# Minibinder mutations against a Sphingobacteriaceae response regulator

The target is a response regulator from Sphingobacteriaceae, possibly a single domain of it.

Target sequence: MTTMYNPLILIAEDDPDDALMLKDAFSEINQPTVTFLNNGKLLIEHIQQLLLTNKLPNLIVIDLNMPVLDGRGVIKELQKNTETKNIPLVVLSTTKSKEDIDSVMALGASEFFTKPASFSDLVGITNTIATKWLNT

Starting binder sequence: SIKLLSEAEGRRLVARPRRYLKNYHEASAAHYEFKMLQYEARDDGDKAAADEYELTAHYLRKLVDIYDAEDRARGGGRDRDRN

Here is the predicted structure of the unmutated complex.
Amino acid sequence: MTTMYNPLILIAEDDPDDALMLKDAFSEINQPTVTFLNNGKLLIEHIQQLLLTNKLPNLIVIDLNMPVLDGRGVIKELQKNTETKNIPLVVLSTTKSKEDIDSVMALGASEFFTKPASFSDLVGITNTIATKWLNT
Amino acid sequence: SIKLLSEAEGRRLVARPRRYLKNYHEASAAHYEFKMLQYEARDDGDKAAADEYELTAHYLRKLVDIYDAEDRARGGGRDRDRN
């Protein structure tokens, strides 16, 4: 499946327990080098710094409910800039609402996953994300 | 392997955590499952269940931290997803 590749993965998640859970799930699929940002504003600022050095993330994973700048705000900001609008952006959220999912996809998200009930299913989701979006 | 647990099972786990959860991996998996139970109960409007799941998850997070510290002390920088 994946050749050993060190992609740049940015995750915006404000809850430290949820961040730890995602870090552990990505480690299970041998993607231990994930950069966590505590909210959408910090994520946008980090991407802006990467652009100054001609770098871009290979994948962005975001939660919808974050302080300062939420997940919808992040999608809107990244869609405004031709340098960032094509970066794969996956939403991972507790919502099961089809209306919310559809609206997020319409904003420009690449994919949406509802946070699953078990850790093993979360690992499965991270594997799916890596397969689809990280040179697999 | 760790399964989804009820309120009563959560109380049993936190009373004797090392008896049922032997390492970082098991504690981490249980912590995740009780966080998801908390979110689901909150979404269902079952505040009593949500509060109890939150308390269980809180104690399981402390157990995760304990196993992490023990693994780091044993391995001298050992990766915590090793068995």

All structures and changes in binding described here are predictions, not measurements.

1. Are Lys35Ala and Arg61Lys together predicted to weaken or strengthen the binder's grip on the target? They weaken it. The mutations remove a positive charge from the binder's second helix and shorten a basic side chain in its third. Neither this variant nor the starting design docks reliably, so contacts cannot explain the loss. The starting design remains the parent sequence, the best so far and the basis for the next variant.

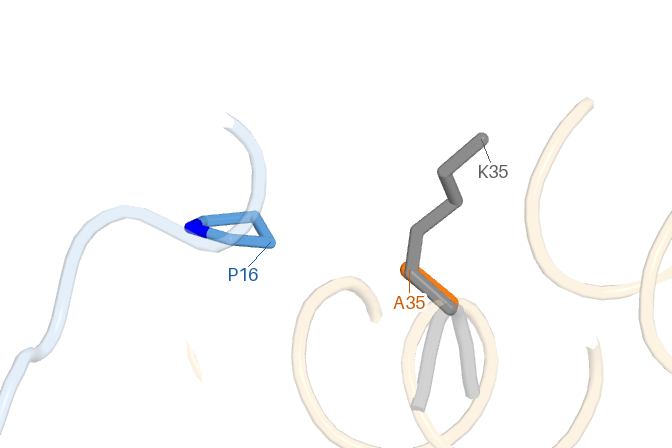
Lys35Ala is shown near target Pro16 with the old binder laid onto the new pose, the old side chain in gray, the new in orange and target residues in blue. Only one of the repeated predictions is pictured each time, with dashes for its possible hydrogen bonds; the text follows the consensus of the predictions, so the two can differ.

2. How would Tyr32Phe with Tyr39Ile change the modelled interaction with the target? They would weaken it. Both sit in the second helix, where one removes a hydroxyl and the other trades a phenol ring for a branched hydrocarbon. Lost hydrogen bonding could matter, but the binder's placement is uncertain before and after. Neither mutation is kept.

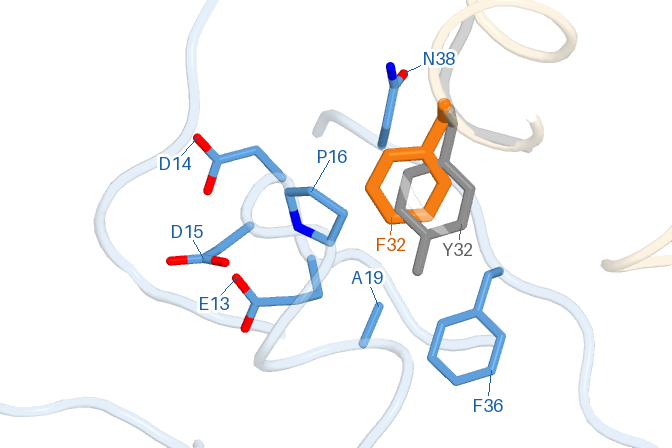
Tyr32Phe is shown near target Glu13, Asp14, Asp15 and Pro16, with the old binder laid onto the new pose.

3. Is predicted binding up, down or flat after Tyr32Phe and Arg61Met? Down. The binder loses its hydroxyl at position 32 and its charge at 61, and still has no dependable placement. This variant shares Tyr32Phe with the previous one, but each has another mutation that could be responsible. The parent sequence stays as it is.

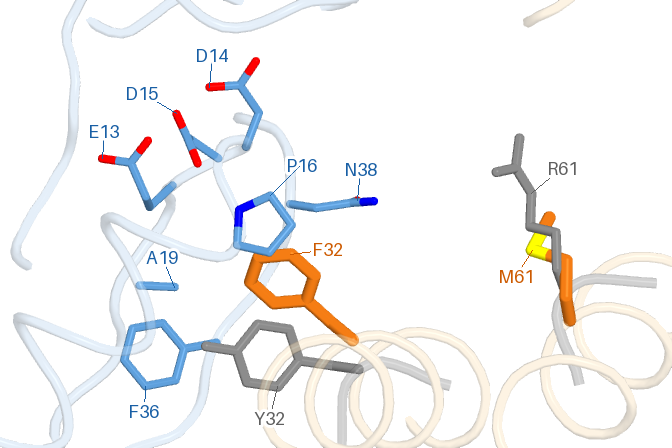
Tyr32Phe and Arg61Met are shown with target residues including Asp15, Phe36 and Asn38, the old binder overlaid on the new pose.

4. If Ser28Ile went into the binder, would the modelled complex be more or less stable? Far more stable. A small polar side chain in the second helix becomes a branched hydrophobic one, and the binder now takes a well-defined position, with Ile28 against target Leu20 and Phe119. Isoleucine probably anchors the helix by covering nonpolar surface that serine cannot. This variant becomes the parent sequence.

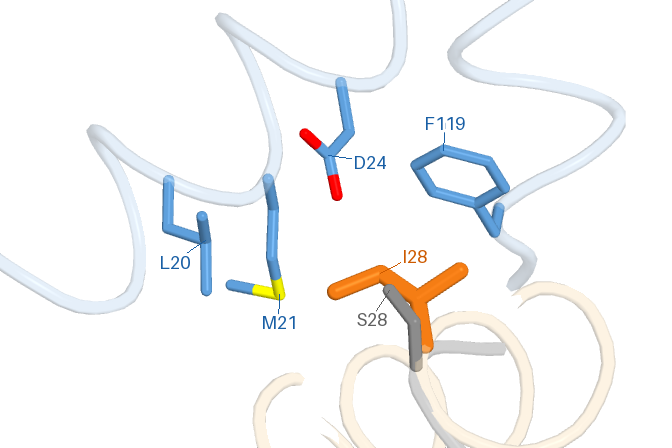
Ser28Ile is shown with target Leu20, Met21, Asp24 and Phe119.

5. For the variant with His31Met and Ala57Val, what is the direction of any change in predicted binding? Upward: binding improves. In the second helix, His31 rests against target Asp17 and Met21, whereas Met31 meets only Met21, a plausible match of flexible, nonpolar chains. In the third helix, Ala57 has no lasting contact and Val57 just grazes target Asp17. Binder Ile28 also gains target Met21 and Asp24, while binder Lys35 and Arg61 lose their packing against target Asp17 and Leu20, respectively. The mutations' effects cannot be separated, and both are carried forward.

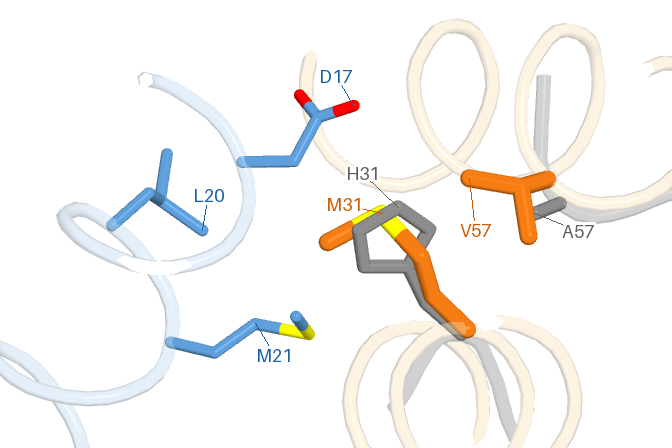
His31Met and Ala57Val are shown with target Asp17, Leu20 and Met21.

6. Do Ile28Leu and Lys35Tyr weaken or strengthen the predicted grip? They weaken it greatly. Binder Lys35 forms salt bridges with target Asp15 and Asp17. Tyr35 lies against these acids and hydrogen bonds to Asp15, but cannot offset their charge. Leu28 keeps target Asp24 and Phe119 while losing Leu20 and Met21, and binder Tyr39 loses its hold on target Asp18. The missing salt bridges are a likely cause, though the altered shape at 28 may contribute. Both mutations are dropped.

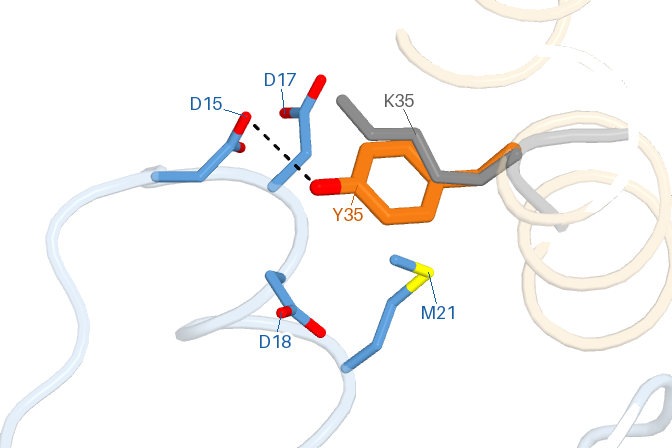
Lys35Tyr is shown with target Asp15, Asp17, Asp18 and Met21.

7. How would Met31Tyr change the computed interaction? It would weaken it sharply. Binder Met31 lies against target Met21, but with tyrosine there the binder can no longer be placed reliably. A bulky, rigid ring probably fits poorly in a space that accepts a flexible chain. The parent sequence keeps Met31.

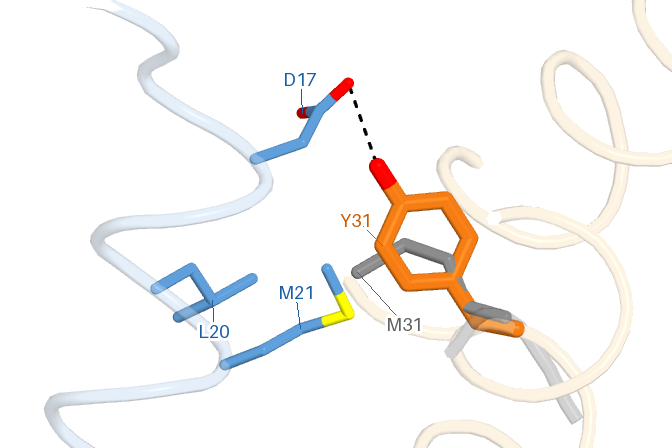
Met31Tyr is shown with target Asp17, Leu20 and Met21.

8. Up, down or flat: where does predicted binding go after Arg78Lys? It stays about flat. Position 78 is in a loop near the binder's C terminus, and neither side chain makes lasting contact with the target. A swap that preserves charge outside the interface would be expected to matter little. It is not kept.

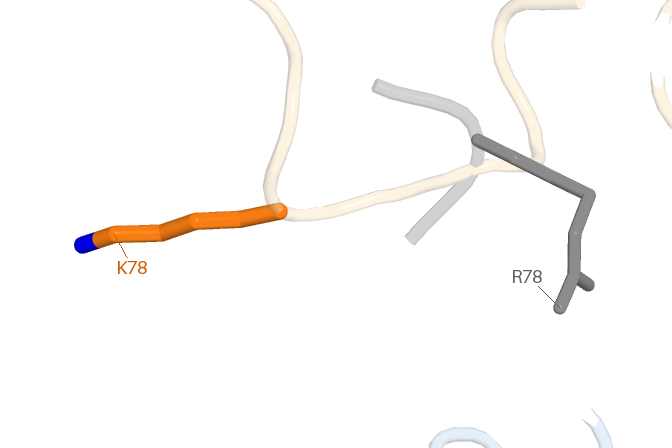
Arg78Lys is shown with the old binder laid onto the new pose and no target residue close enough to draw.

9. With Arg78Tyr and Arg82Tyr in the binder, would the predicted complex be more or less stable? About equally stable. Neither loop arginine holds the target steadily, nor does Tyr78, and Tyr82 only brushes target Asp24 and Glu28. Aromatic rings seem to add little where they have so little surface to cover. The parent sequence is unchanged.

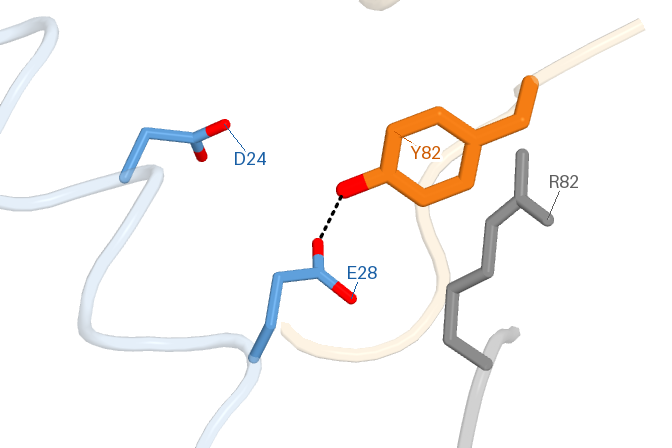
Arg82Tyr is shown near target Asp24 and Glu28, with the old binder overlaid on the new pose.

10. In which direction, if any, does predicted binding move with Tyr24Arg and Met36Gln? There is no clear change. Both positions are in the second helix. Binder Tyr24 rests on target Asp24 and hydrogen bonds to it, while Arg24 forms a salt bridge instead. Met36 skims target Asp18 and Lys115 through Ala117, while Gln36 settles against Ala117. Binder His25 also gains target Phe119, and binder Arg61 gains target Leu20. These exchanges appear to balance, and neither mutation is kept.

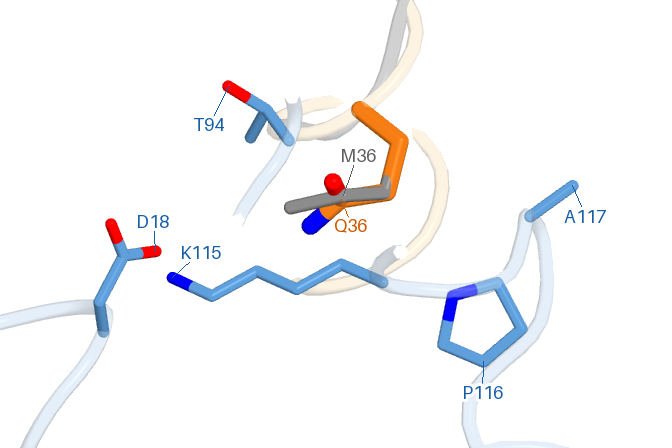
Met36Gln is shown with target Asp18, Thr94, Lys115, Pro116 and Ala117.

11. Are Arg61His and Asp79Gln expected to loosen or tighten the binder's grip? They loosen it. Binder Arg61 makes a salt bridge with target Asp17. The shorter, mostly neutral histidine offers a hydrogen bond instead and lies against target Asp17 and Leu20, while binder Lys35 and Val57 gain packing against Asp17. Loop position 79 has no lasting contact either way, so the lost charge pair is the likelier cause. Both mutations are discarded.

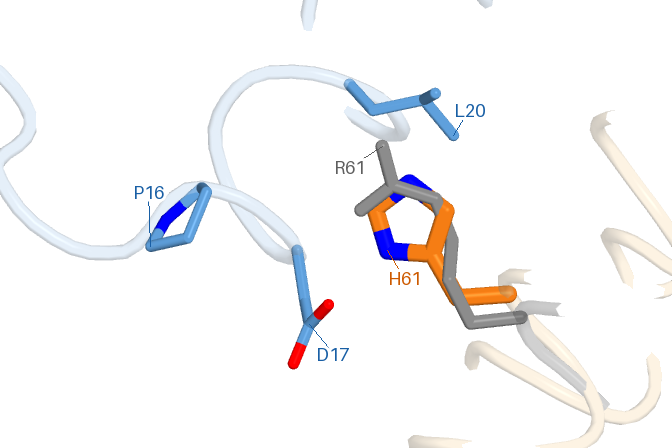
Arg61His is shown with target Pro16, Asp17 and Leu20.

12. How would Ala29Ile with Lys35Glu change the predicted interaction? They would weaken it severely. In the parent sequence, Ala29 of the second helix just reaches target Phe119, and Lys35 pairs with target Asp15 and Asp17. The variant has no reliable docking. Glutamate probably repels those aspartates, although crowding by isoleucine cannot be excluded. Neither mutation is carried forward.

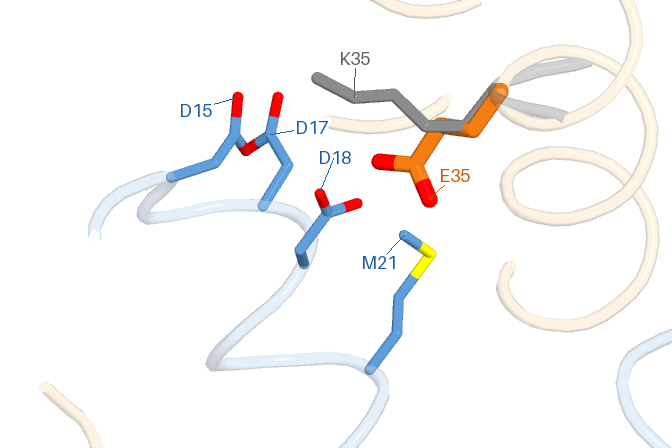
Lys35Glu is shown with target Asp15, Asp17, Asp18 and Met21, the variant laid onto the earlier design's pose.

13. Is computed binding up, down or flat after Met36Ile? Down. Like methionine, isoleucine only skims target Lys115, Pro116 and Ala117, and it no longer reaches Asp18. Elsewhere, binder Lys35 loses its salt bridge to target Asp17 and binder Ile28 loses target Met21 and Asp24, although binder Arg61 gains target Leu20. Since unbranched glutamine is tolerated here in variant 10, branching close to the backbone may shift how the helix sits. Met36 stays.

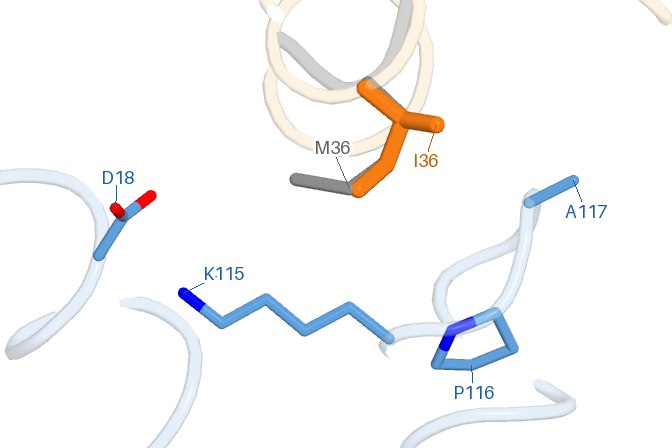
Met36Ile is shown with target Asp18, Lys115, Pro116 and Ala117.

14. If Arg16Glu and Ala29Val went into the binder, would the modelled complex be more or less stable? More stable. Val29 presses against target Phe119, which alanine only grazes, while loop position 16 has no steady contact before or after. Binder Arg61 gains target Leu20, and binder Ile28 gives up target Met21 and Asp24. Better coverage of the phenylalanine ring is a plausible reason, but no variant isolates Ala29Val. Both mutations enter the parent sequence.

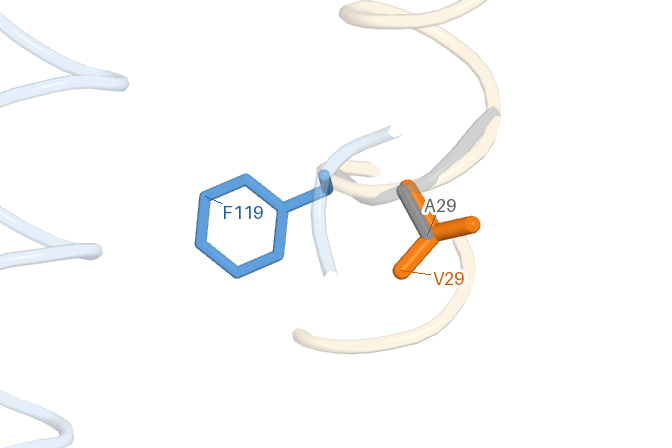
Ala29Val is shown with target Phe119.

15. For the variant with Ile28Tyr and Tyr39Lys, which way does predicted binding move, if at all? Steeply downward. In the parent sequence, Ile28 lies against target Phe119, while Tyr39 hydrogen bonds to target Asp18 and rests on it and Thr94. The variant cannot be placed with confidence. Tyrosine may be too large at 28, and lysine may fail to replace the ring at 39 despite the nearby acid. Neither is kept.

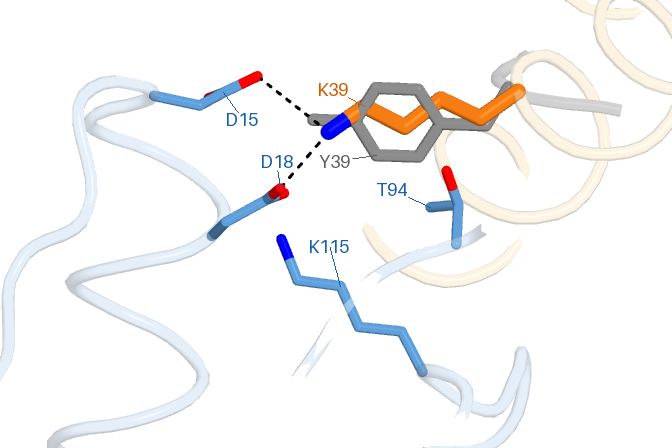
Tyr39Lys is shown with target Asp15, Asp18, Thr94 and Lys115.

16. Does Arg42Lys weaken or strengthen the modelled grip? Neither, as the grip is essentially unchanged. Although position 42 belongs to the binder's second helix, neither arginine nor lysine engages the target steadily, and the charge is preserved. The parent sequence keeps Arg42.

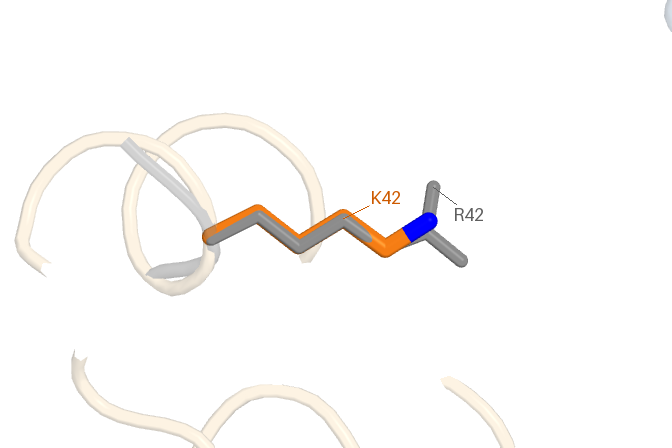
Arg42Lys is shown with no target residue close enough to draw.

17. How would Tyr24Arg alone change the predicted interaction? It likely wouldn't change it. As in variant 10, a salt bridge to target Asp24 replaces tyrosine's hydrogen bond and packing. Binder Met31 also gains contact with target Asp17. The charge pair seems to be worth about as much as the contacts it replaces, and Tyr24 stays.

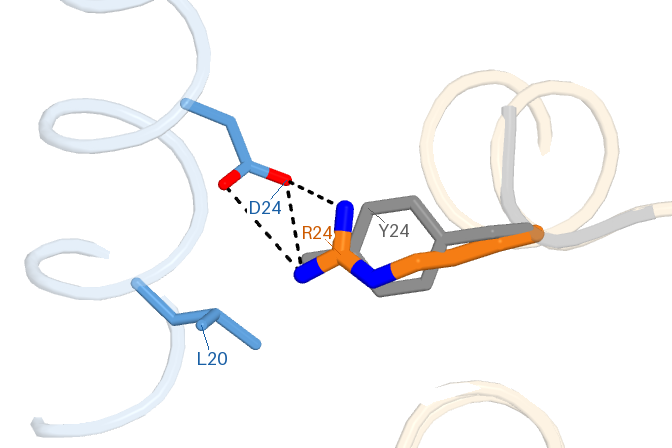
Tyr24Arg is shown with target Leu20 and Asp24.

18. Is predicted binding up, down or flat after Met31Ile and Arg80Ile? Down. Ile31 meets target Met21 as methionine does, loop position 80 has no lasting contact either way, and binder Lys35 gains packing against target Asp17. These contacts do not explain the loss. The stiffer, branched chain may fit less well at 31, but the loop mutation could also contribute. Both are dropped.

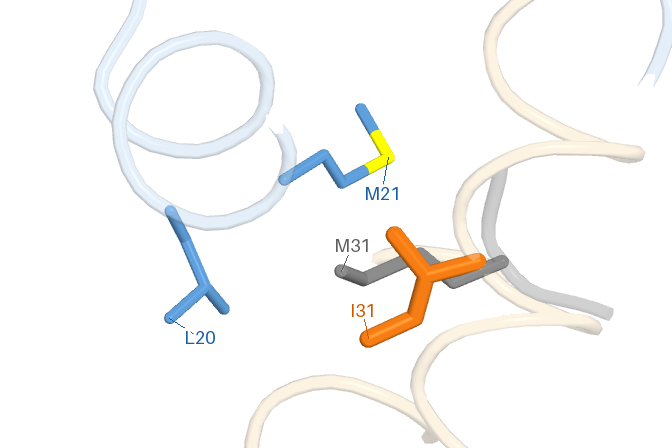
Met31Ile is shown with target Leu20 and Met21.

The best design overall is variant 14, which carries Arg16Glu, Ser28Ile, Ala29Val, His31Met and Ala57Val. It is predicted to bind far better than the starting design, and its interface is modelled with confidence.

Final binder sequence: SIKLLSEAEGRRLVAEPRRYLKNYHEAIVAMYEFKMLQYEARDDGDKAAADEYELTVHYLRKLVDIYDAEDRARGGGRDRDRN

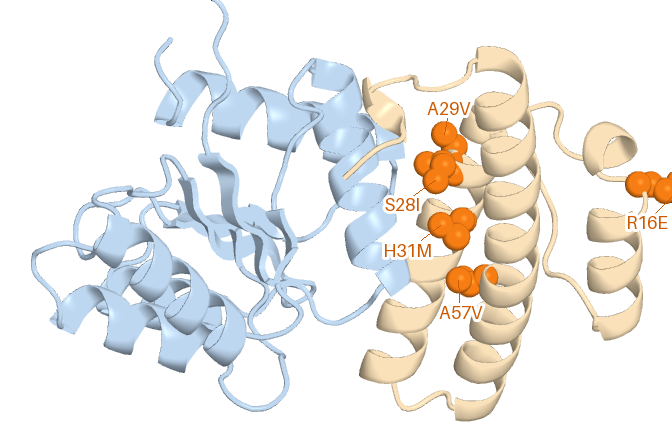
The whole final complex is shown with the target in pale blue, the binder in pale orange and the side chains that differ from the start as orange spheres.

Against this target, the predictions favor a binder whose second helix covers a hydrophobic patch and brings positive charge to the acids beside it. Binder His25, Ile28, Val29 and Tyr32 gather around target Phe119, with isoleucine at 28 giving the clearest single gain. Flexible Met31 suits target Met21. Binder Tyr32 also reaches target Met21, Leu122 and Pro116 through Ser118, and hydrogen bonds to the backbone of Pro116, which a phenylalanine side chain could not do. Unbranched Met36 rests on target Lys115 and Ala117.

At the acidic surface, the predictions favor binder Lys35 paired with target Asp15 and Asp17, binder Arg61 paired with target Asp17, and binder Tyr39 hydrogen bonded to target Asp18. Binder position 24 accepts either tyrosine or arginine opposite target Asp24, and the mutations tried at binder positions 42, 78 and 82 make little difference.

The predictions argue most directly against tyrosine at binder position 31 and isoleucine at 36. On the less certain evidence of paired mutations, they also disfavor leucine or tyrosine at 28, isoleucine at 31, removing the positive charge at 35, and replacing Tyr32, Tyr39 or Arg61.